Mutating a minibinder against a Rhodoplanes elegans carrier domain

The target is a carrier domain-containing protein from Rhodoplanes elegans.

Target sequence: MDGTVMSHLTTPMRILDQAQPATRQEQVMVHPKQTAADQVRAVLCSVVSYEPDEITDDRTLYSLHADELEVDEIAVRLEIEFGVRIGADAVSGDTTVAELIATVVGRLEAA

Starting binder sequence: SSELRREIDAALENAKFIVEELLFIANRGMRKEPERREIYEAIYDDLFAIHAAIREARAEVRA

The predicted pose of the binder on its target:
């Protein structure tokens, strides 16, 4: 199962990381809870094949079809995006989008 | 020049991808080998700082 998802992740994100530079700049500079939620959904969209409006608060990462490797990637990308440490064990496939947002916001407030 | 700045930015982008892969590997090491967690966490912390430095450098090059 892991091998199928890995081929999905090798698509040319490396070449197109700057596809939305304005969005990244704005996200880095603003961290209110609503903006943080939008930024979390953007990270999820970069890893899983869903539109932001399909990533509702009650969905688990498993329900978004994130495998173990994608869950790890989501955790790392959130740390990078927000500049906070979340911890390797704080995110799992059972984590909901709402819980993920709350974790990020909590870490930003503690920083 | 703009040509040199584009060359530097491209190199920083490549470095960013390499660092991101290393962050992923160190994070997985913490999950899969908890008895070696301190080693992986130290590596992750260093890579996290490097990633932030690359982001800052790219902002300077693009300014």
């Amino acid at each position: 199962m892991d091998g199928t998802v890995m081929s999905h992740l090798t698509t040319p994100m490396r070449i197109l990381d700057q596809a939305q530079p304005a969005t990244r700049q704005e996200q880095v500079m603003v961290h209110p809870k609503q903006t943080a939620a939008d930024q979390v959904r953007a990270v999820l969209c970069s890893v899983v094949s869903y539109e932001p409006d399909e990533i509702t608060d009650d969905r688990t990462l498993y329900s978004l079809h994130a495998d173990e490797l994608e869950v790890d990637e989501i955790a790392v990308r959130l740390e990078i995006e927000f500049g906070v440490r979340i911890g390797a064990d704080a995110v799992s496939g059972d984590t909901t989008v709402a819980e993920l947002i709350a974790t990020v916001v909590g870490r930003l407030e503690a920083a | 020049s703009s040509e040199l700045r584009r060359e530097i930015d491209a190199a920083l982008e490549n470095a960013k991808f390499i660092v991101e892969e290393l962050l992923f590997i160190a994070n997985r090491g913490m999950r899969k080998e908890p008895e070696r967690r301190e080693i992986y966490e130290a590596i992750y912390d260093d890579l996290f700082a490097i990633h932030a430095a690359i982001r800052e450098a790219r902002a300077e090059v693009r300014a």

Every structure and binding outcome here is a computational prediction, and none comes from an experiment.

What happens when the starting binder, our first baseline, receives F24Q/D45L? Its F24, on helix 1, rests against the target's D72 and E73, and its D45, on helix 2, forms a salt bridge with the target's R85.

Result: A large predicted loss, with no reliable bound arrangement to inspect. Removing either the hydrophobic ring or the charge pair could be responsible. The baseline stays.

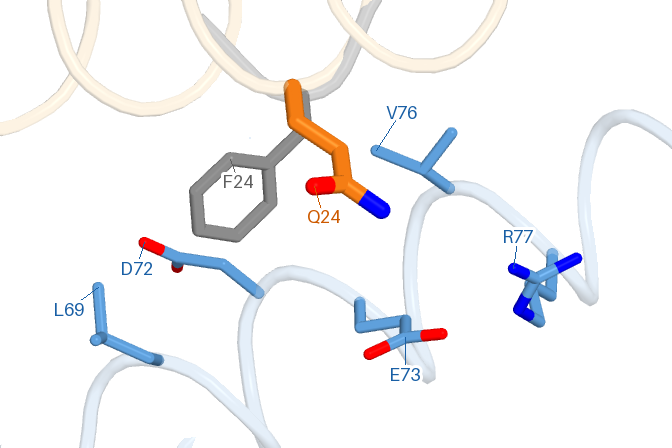
F24Q near the target's D72, E73 and V76, with the old side chain in gray, the new one in orange and target residues in blue. Only one of the repeated predictions is pictured each time, with dashes for its possible hydrogen bonds; some don't hold up in repeat predictions, and the text doesn't count them.

How does F24V fare alone, replacing the ring beside the target's D72 and E73 with a small branched side chain?

Result: It is computed to be favorable and becomes the baseline. Valine meets the target's V76, and the binder shifts, adding a hydrogen bond from its N27 to the target's D72 and a salt bridge from its K32 to the target's E68. The smaller residue may let these neighbors reach their partners.

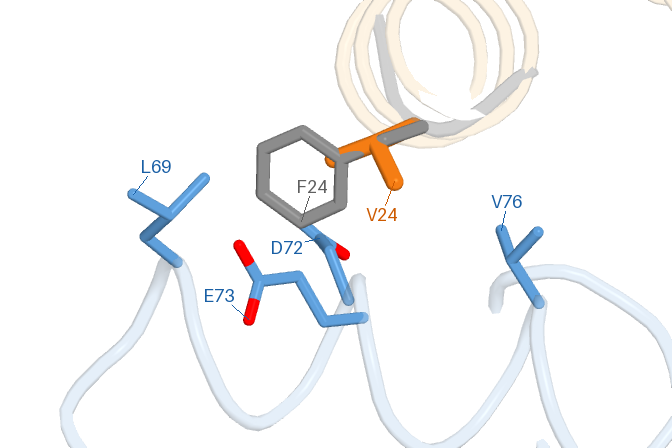
F24V with the target's L69, D72, E73 and V76.

What about F17G, at a helix 1 position that makes no lasting contact with the target?

Result: The mutation is predicted to be neutral and is not kept. Glycine makes no contact either, so this side chain seems to contribute little to the interface.

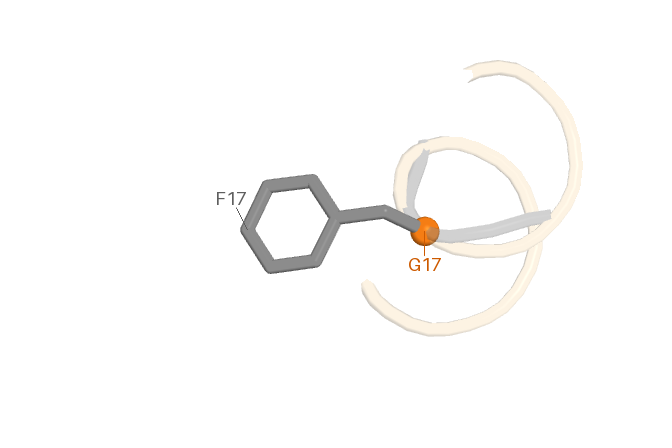
F17G, with no target residue near enough to show.

What does N27H do? The binder's N27, on helix 1, hydrogen bonds to the target's D72 and lies against its V76 and A88.

Result: A predicted gain, which is carried forward. In a shifted pose, histidine keeps those interactions and also presses against the target's D72 and A75. Its ring probably fills the site better while still offering a hydrogen bond donor.

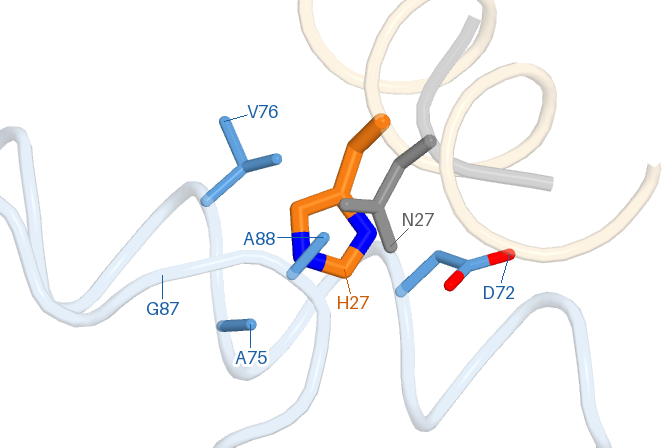
N27H among the target's D72, A75, V76 and A88.

The binder's V24 now touches the target's D72, E73 and V76. How does V24W compare?

Result: It is predicted to be strongly deleterious, so valine stays. Tryptophan only grazes those residues and the target's L69, and the binder's L23 loses the target's V76. The double ring is probably too bulky to settle here.

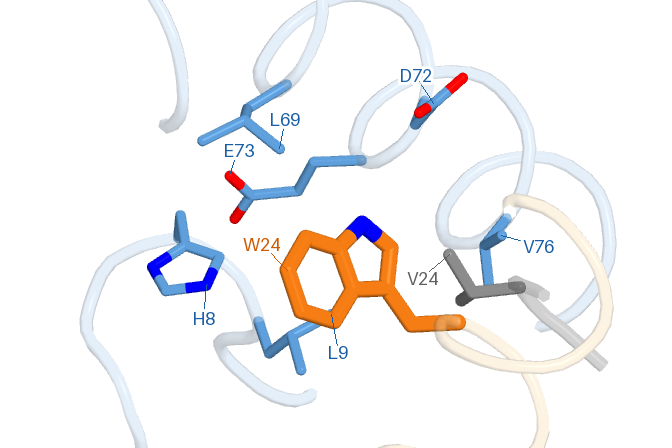
V24W beside the target's L69, D72, E73 and V76.

What follows from R28E/E41Q? The binder's R28, on helix 1, only brushes the target's L69 and D72, and its E41, on helix 2, only brushes the target's R85.

Result: This candidate is computed to be highly unfavorable and is dropped. E28 makes no lasting contact, while Q41 remains marginal. The binder moves, its L23 and V24 leaving the target's V76 and its H27 leaving the target's A88. Repulsion between E28 and the acidic target surface is plausible, though neither mutation is tested alone.

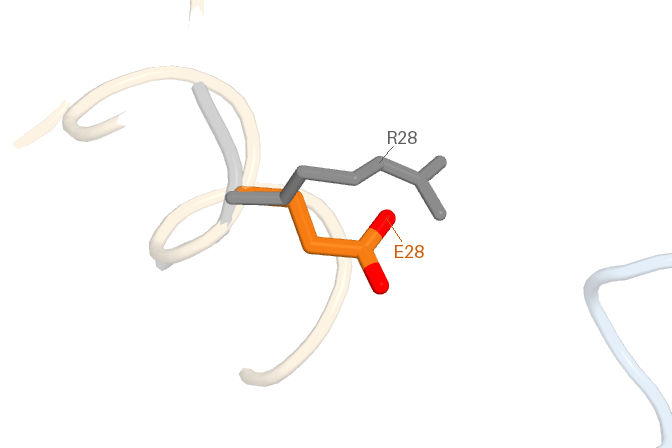
R28E, with no target residue within drawing range.

How about V24L/R58L? The binder's V24 still sits against the target's D72, E73 and V76, while its R58, on helix 2, has no regular partner.

Result: The pair is predicted to be beneficial and forms the new baseline. L24 rests on the target's D72, and L58 has no lasting contact. As the pose adjusts, the binder's F48 reaches the target's V84 and its R55 hydrogen bonds to the backbone of the target's I80, although its L23 and Y44 lose the target's V76. Better seating of helix 2 may explain the gain, which cannot be assigned to either mutation.

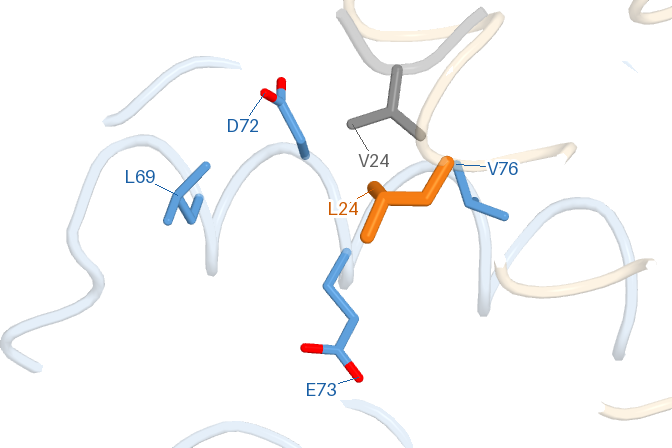
V24L with the target's L69, D72, E73 and V76.

With the binder's L24 against the target's D72, what does L24E bring?

Result: A predicted loss, so leucine remains. Glutamate touches the target's E73 and V76, which puts two negative charges close together, and the binder's F48 slips off the target's V84. Charge repulsion is the likely cause.

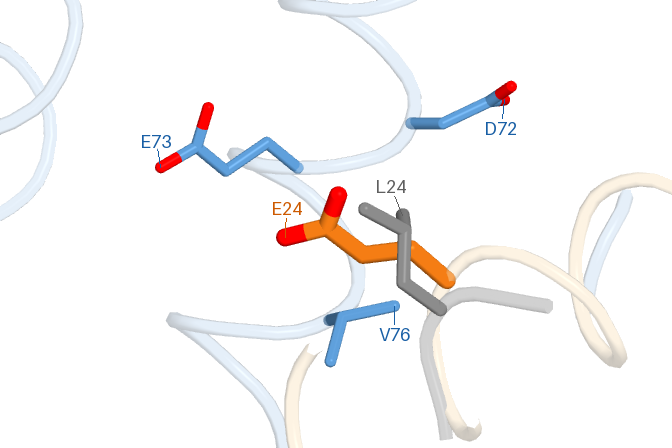
L24E beside the target's D72, E73 and V76.

And L24F/D45Q? This candidate replaces both the binder's leucine on the target's D72 and its aspartate paired with the target's R85.

Result: The combination is predicted to be neutral, and the baseline holds. F24 contacts the target's V5, L9, D72 and E73, so a single aromatic ring can fit in this setting. Q45 hydrogen bonds to the target's R85, and the binder's E41 takes over the salt bridge, perhaps compensating for the missing aspartate.

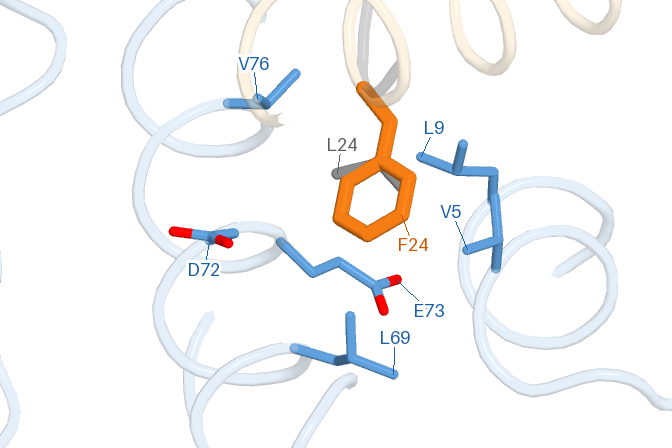
L24F with the target's V5, L9, D72 and E73.

What comes of M30L/Y44A? The binder's M30, on helix 1, touches the target's A88. Its Y44, on helix 2, hydrogen bonds to the target's E79 and lies against both E79 and R85.

Result: A large predicted loss, and neither mutation is kept. L30 still touches the target's A88, but A44 hardly reaches its R85. The binder's H27 switches its hydrogen bond from the target's D72 to E79, and its F48 loses the target's I80. The missing tyrosine is the likelier cause, though this pair cannot establish that.

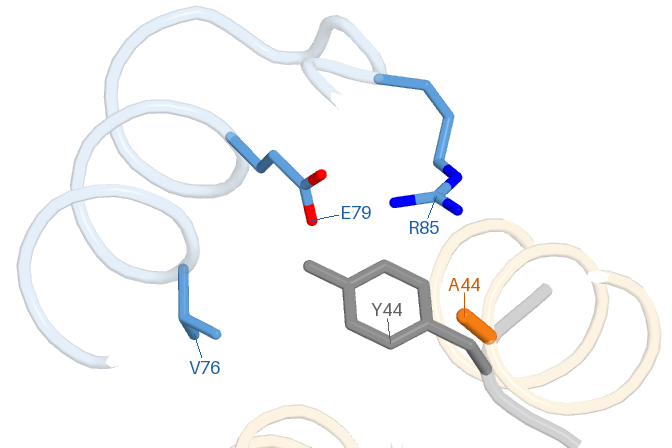
Y44A facing the target's V76, E79 and R85.

Does E56A matter, given that this helix 2 glutamate has no consistent contact with the target?

Result: It is computed to be neutral and is left out. The pose moves, but alanine finds no partner either, suggesting that the interface does not rely on this charge.

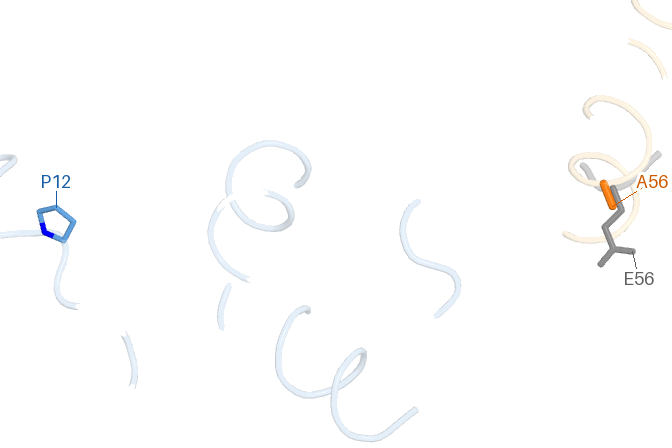
E56A with the target's P12.

What is the effect of H27N/R55Y? The binder's H27 hydrogen bonds to the target's D72 and contacts its V76 and A88, while the binder's R55 hydrogen bonds to the backbone of the target's I80.

Result: The candidate is predicted to be strongly deleterious and is set aside. N27 retains only the target's V76, and Y55 just skims its P21. Both hydrogen bonds are gone. The earlier gain from N27H suggests that reversing it contributes, but the share due to R55Y is unknown.

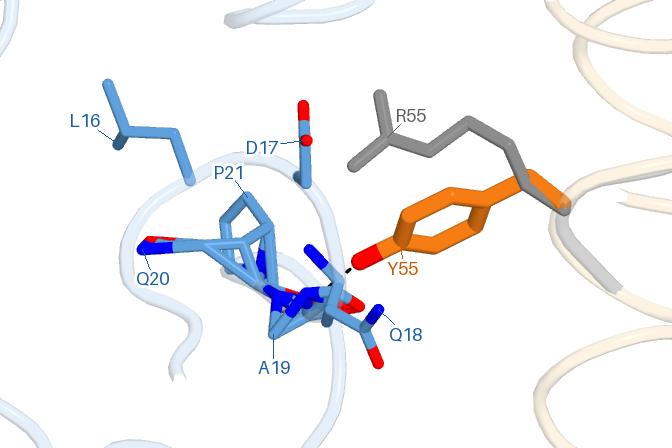
R55Y near the target's stretch from L16 to P21.

The binder's F48, on helix 2, spreads across the target's E79, I80, G83, V84 and R85. What happens with F48L?

Result: It is computed to be unfavorable, so phenylalanine stays. Leucine makes only glancing contact with the target's I80 and R85, and the binder shifts. A broad, flat ring probably covers this junction of helix and loop better than a branched chain can.

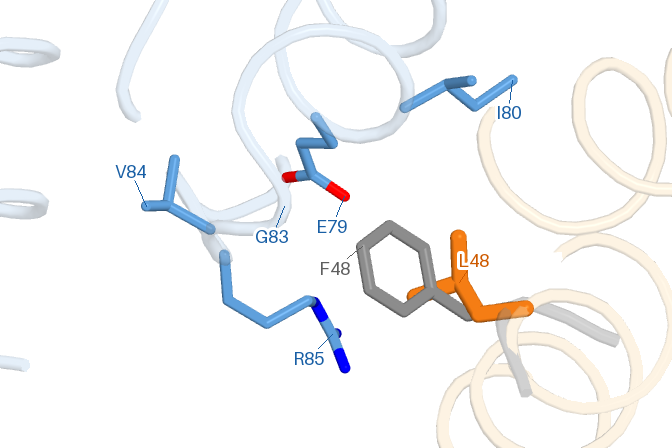
F48L against the target's E79, I80, G83, V84 and R85.

How does Y44L fare, putting an aliphatic side chain in place of the tyrosine that engages the target's E79 and R85?

Result: Here the predicted loss is large, and the baseline is unchanged. Leucine scarcely meets the target's R85 and cannot hydrogen bond to its E79. As with M30L/Y44A, the binder's H27 abandons the target's D72 for E79, and its F48 leaves the target's I80. Hydrophobicity alone appears insufficient.

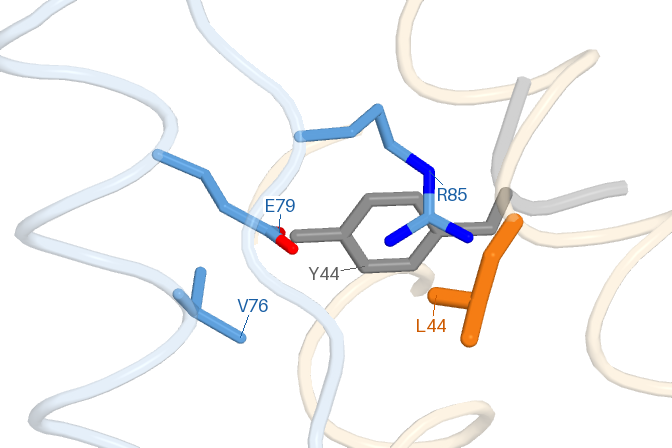
Y44L with the target's V76, E79 and R85.

What about Y44T, which offers a hydroxyl on a shorter side chain at that same site by the target's E79 and R85?

Result: Threonine is computed to be highly unfavorable and is not adopted. It touches the target's R85 but misses its E79. Again the binder's H27 loses its bond to the target's D72, and its F48 loses the target's I80. All three replacements suggest that tyrosine's ring and far-reaching hydroxyl help hold the wider interface in place.

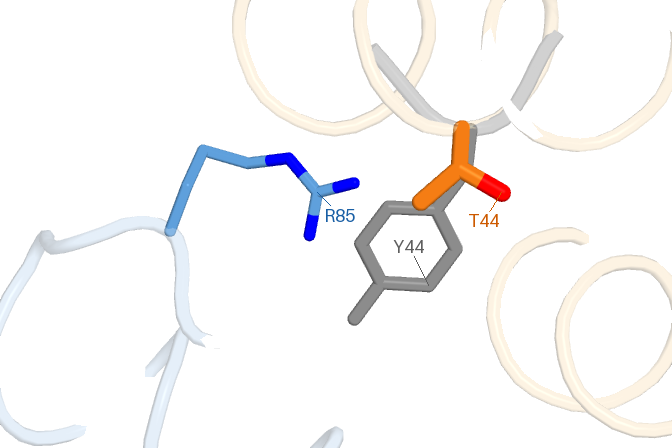
Y44T next to the target's R85.

What does E41Y/D45Q do? The binder's E41 lightly touches the target's R85, with which its D45 forms a salt bridge.

Result: The pair is predicted to be strongly deleterious and is discarded. Both new residues only graze the target's R85, the binder's Y44 loses that arginine, and its M30 loses the target's A88. D45Q was tolerated alongside L24F when E41 could step in, so removing both acids may be the problem, though tyrosine's bulk could also matter.

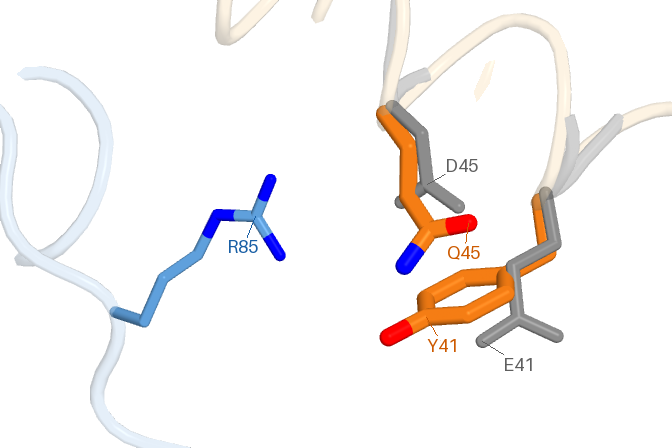
E41Y/D45Q around the target's R85.

How does E21L/K32R compare? On helix 1, the binder's E21 has no stable partner, and its K32 forms a salt bridge with the target's E68.

Result: A predicted gain, making this the baseline. The pose shifts, L21 has no lasting contact, and R32 only brushes the target's E68. These contacts do not explain the improvement, and neither mutation can be credited alone.

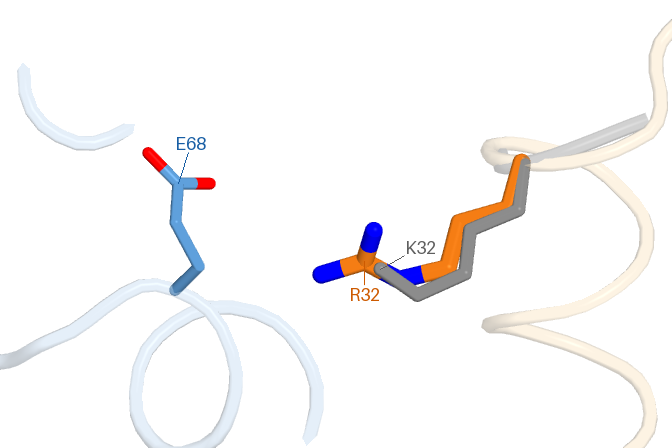
K32R near the target's E68.

That candidate is the best overall. It carries E21L/F24L/N27H/K32R/R58L, has a confidently modelled interface, and is predicted to be a large gain over the start.

Final binder sequence: SSELRREIDAALENAKFIVELLLLIAHRGMRREPERREIYEAIYDDLFAIHAAIREALAEVRA

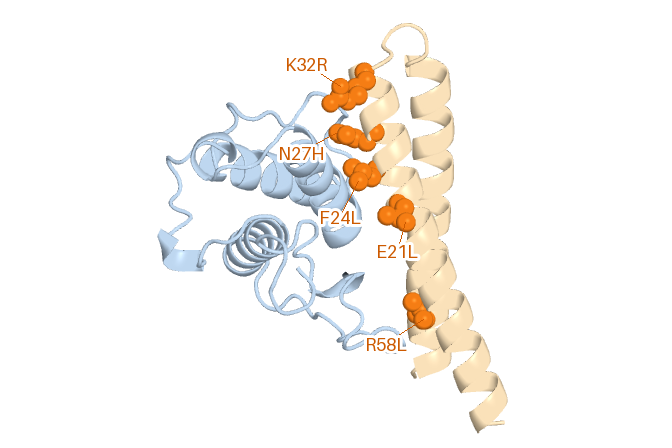
The final complex, with the target in pale blue, the binder in pale orange and side chains that differ from the start as orange spheres.

The predictions favor two aromatic anchors on the binder's helix 2: tyrosine at 44, bonding to the target's E79 and lying against its R85, and phenylalanine at 48, covering the target's E79, I80 and G83 to R85. They also favor an acid within reach of the target's R85, supplied by the binder's D45 or possibly E41.

On helix 1, they favor histidine at 27, bonded to the target's D72, and a moderately sized hydrophobic residue such as leucine or valine at 24, where phenylalanine can be tolerated. The best model also pairs the binder's R28 and R31 with the target's D72, its R37 with the target's D89 and its E20 with the target's R77, while its R55 bonds to the backbone of the target's I80. None of these five is tested alone.

The predictions argue against tryptophan or glutamate at binder position 24, against smaller nonaromatic residues at 44 or 48 and, less certainly, against an acid at 28 or removing the acids at 41 and 45 together.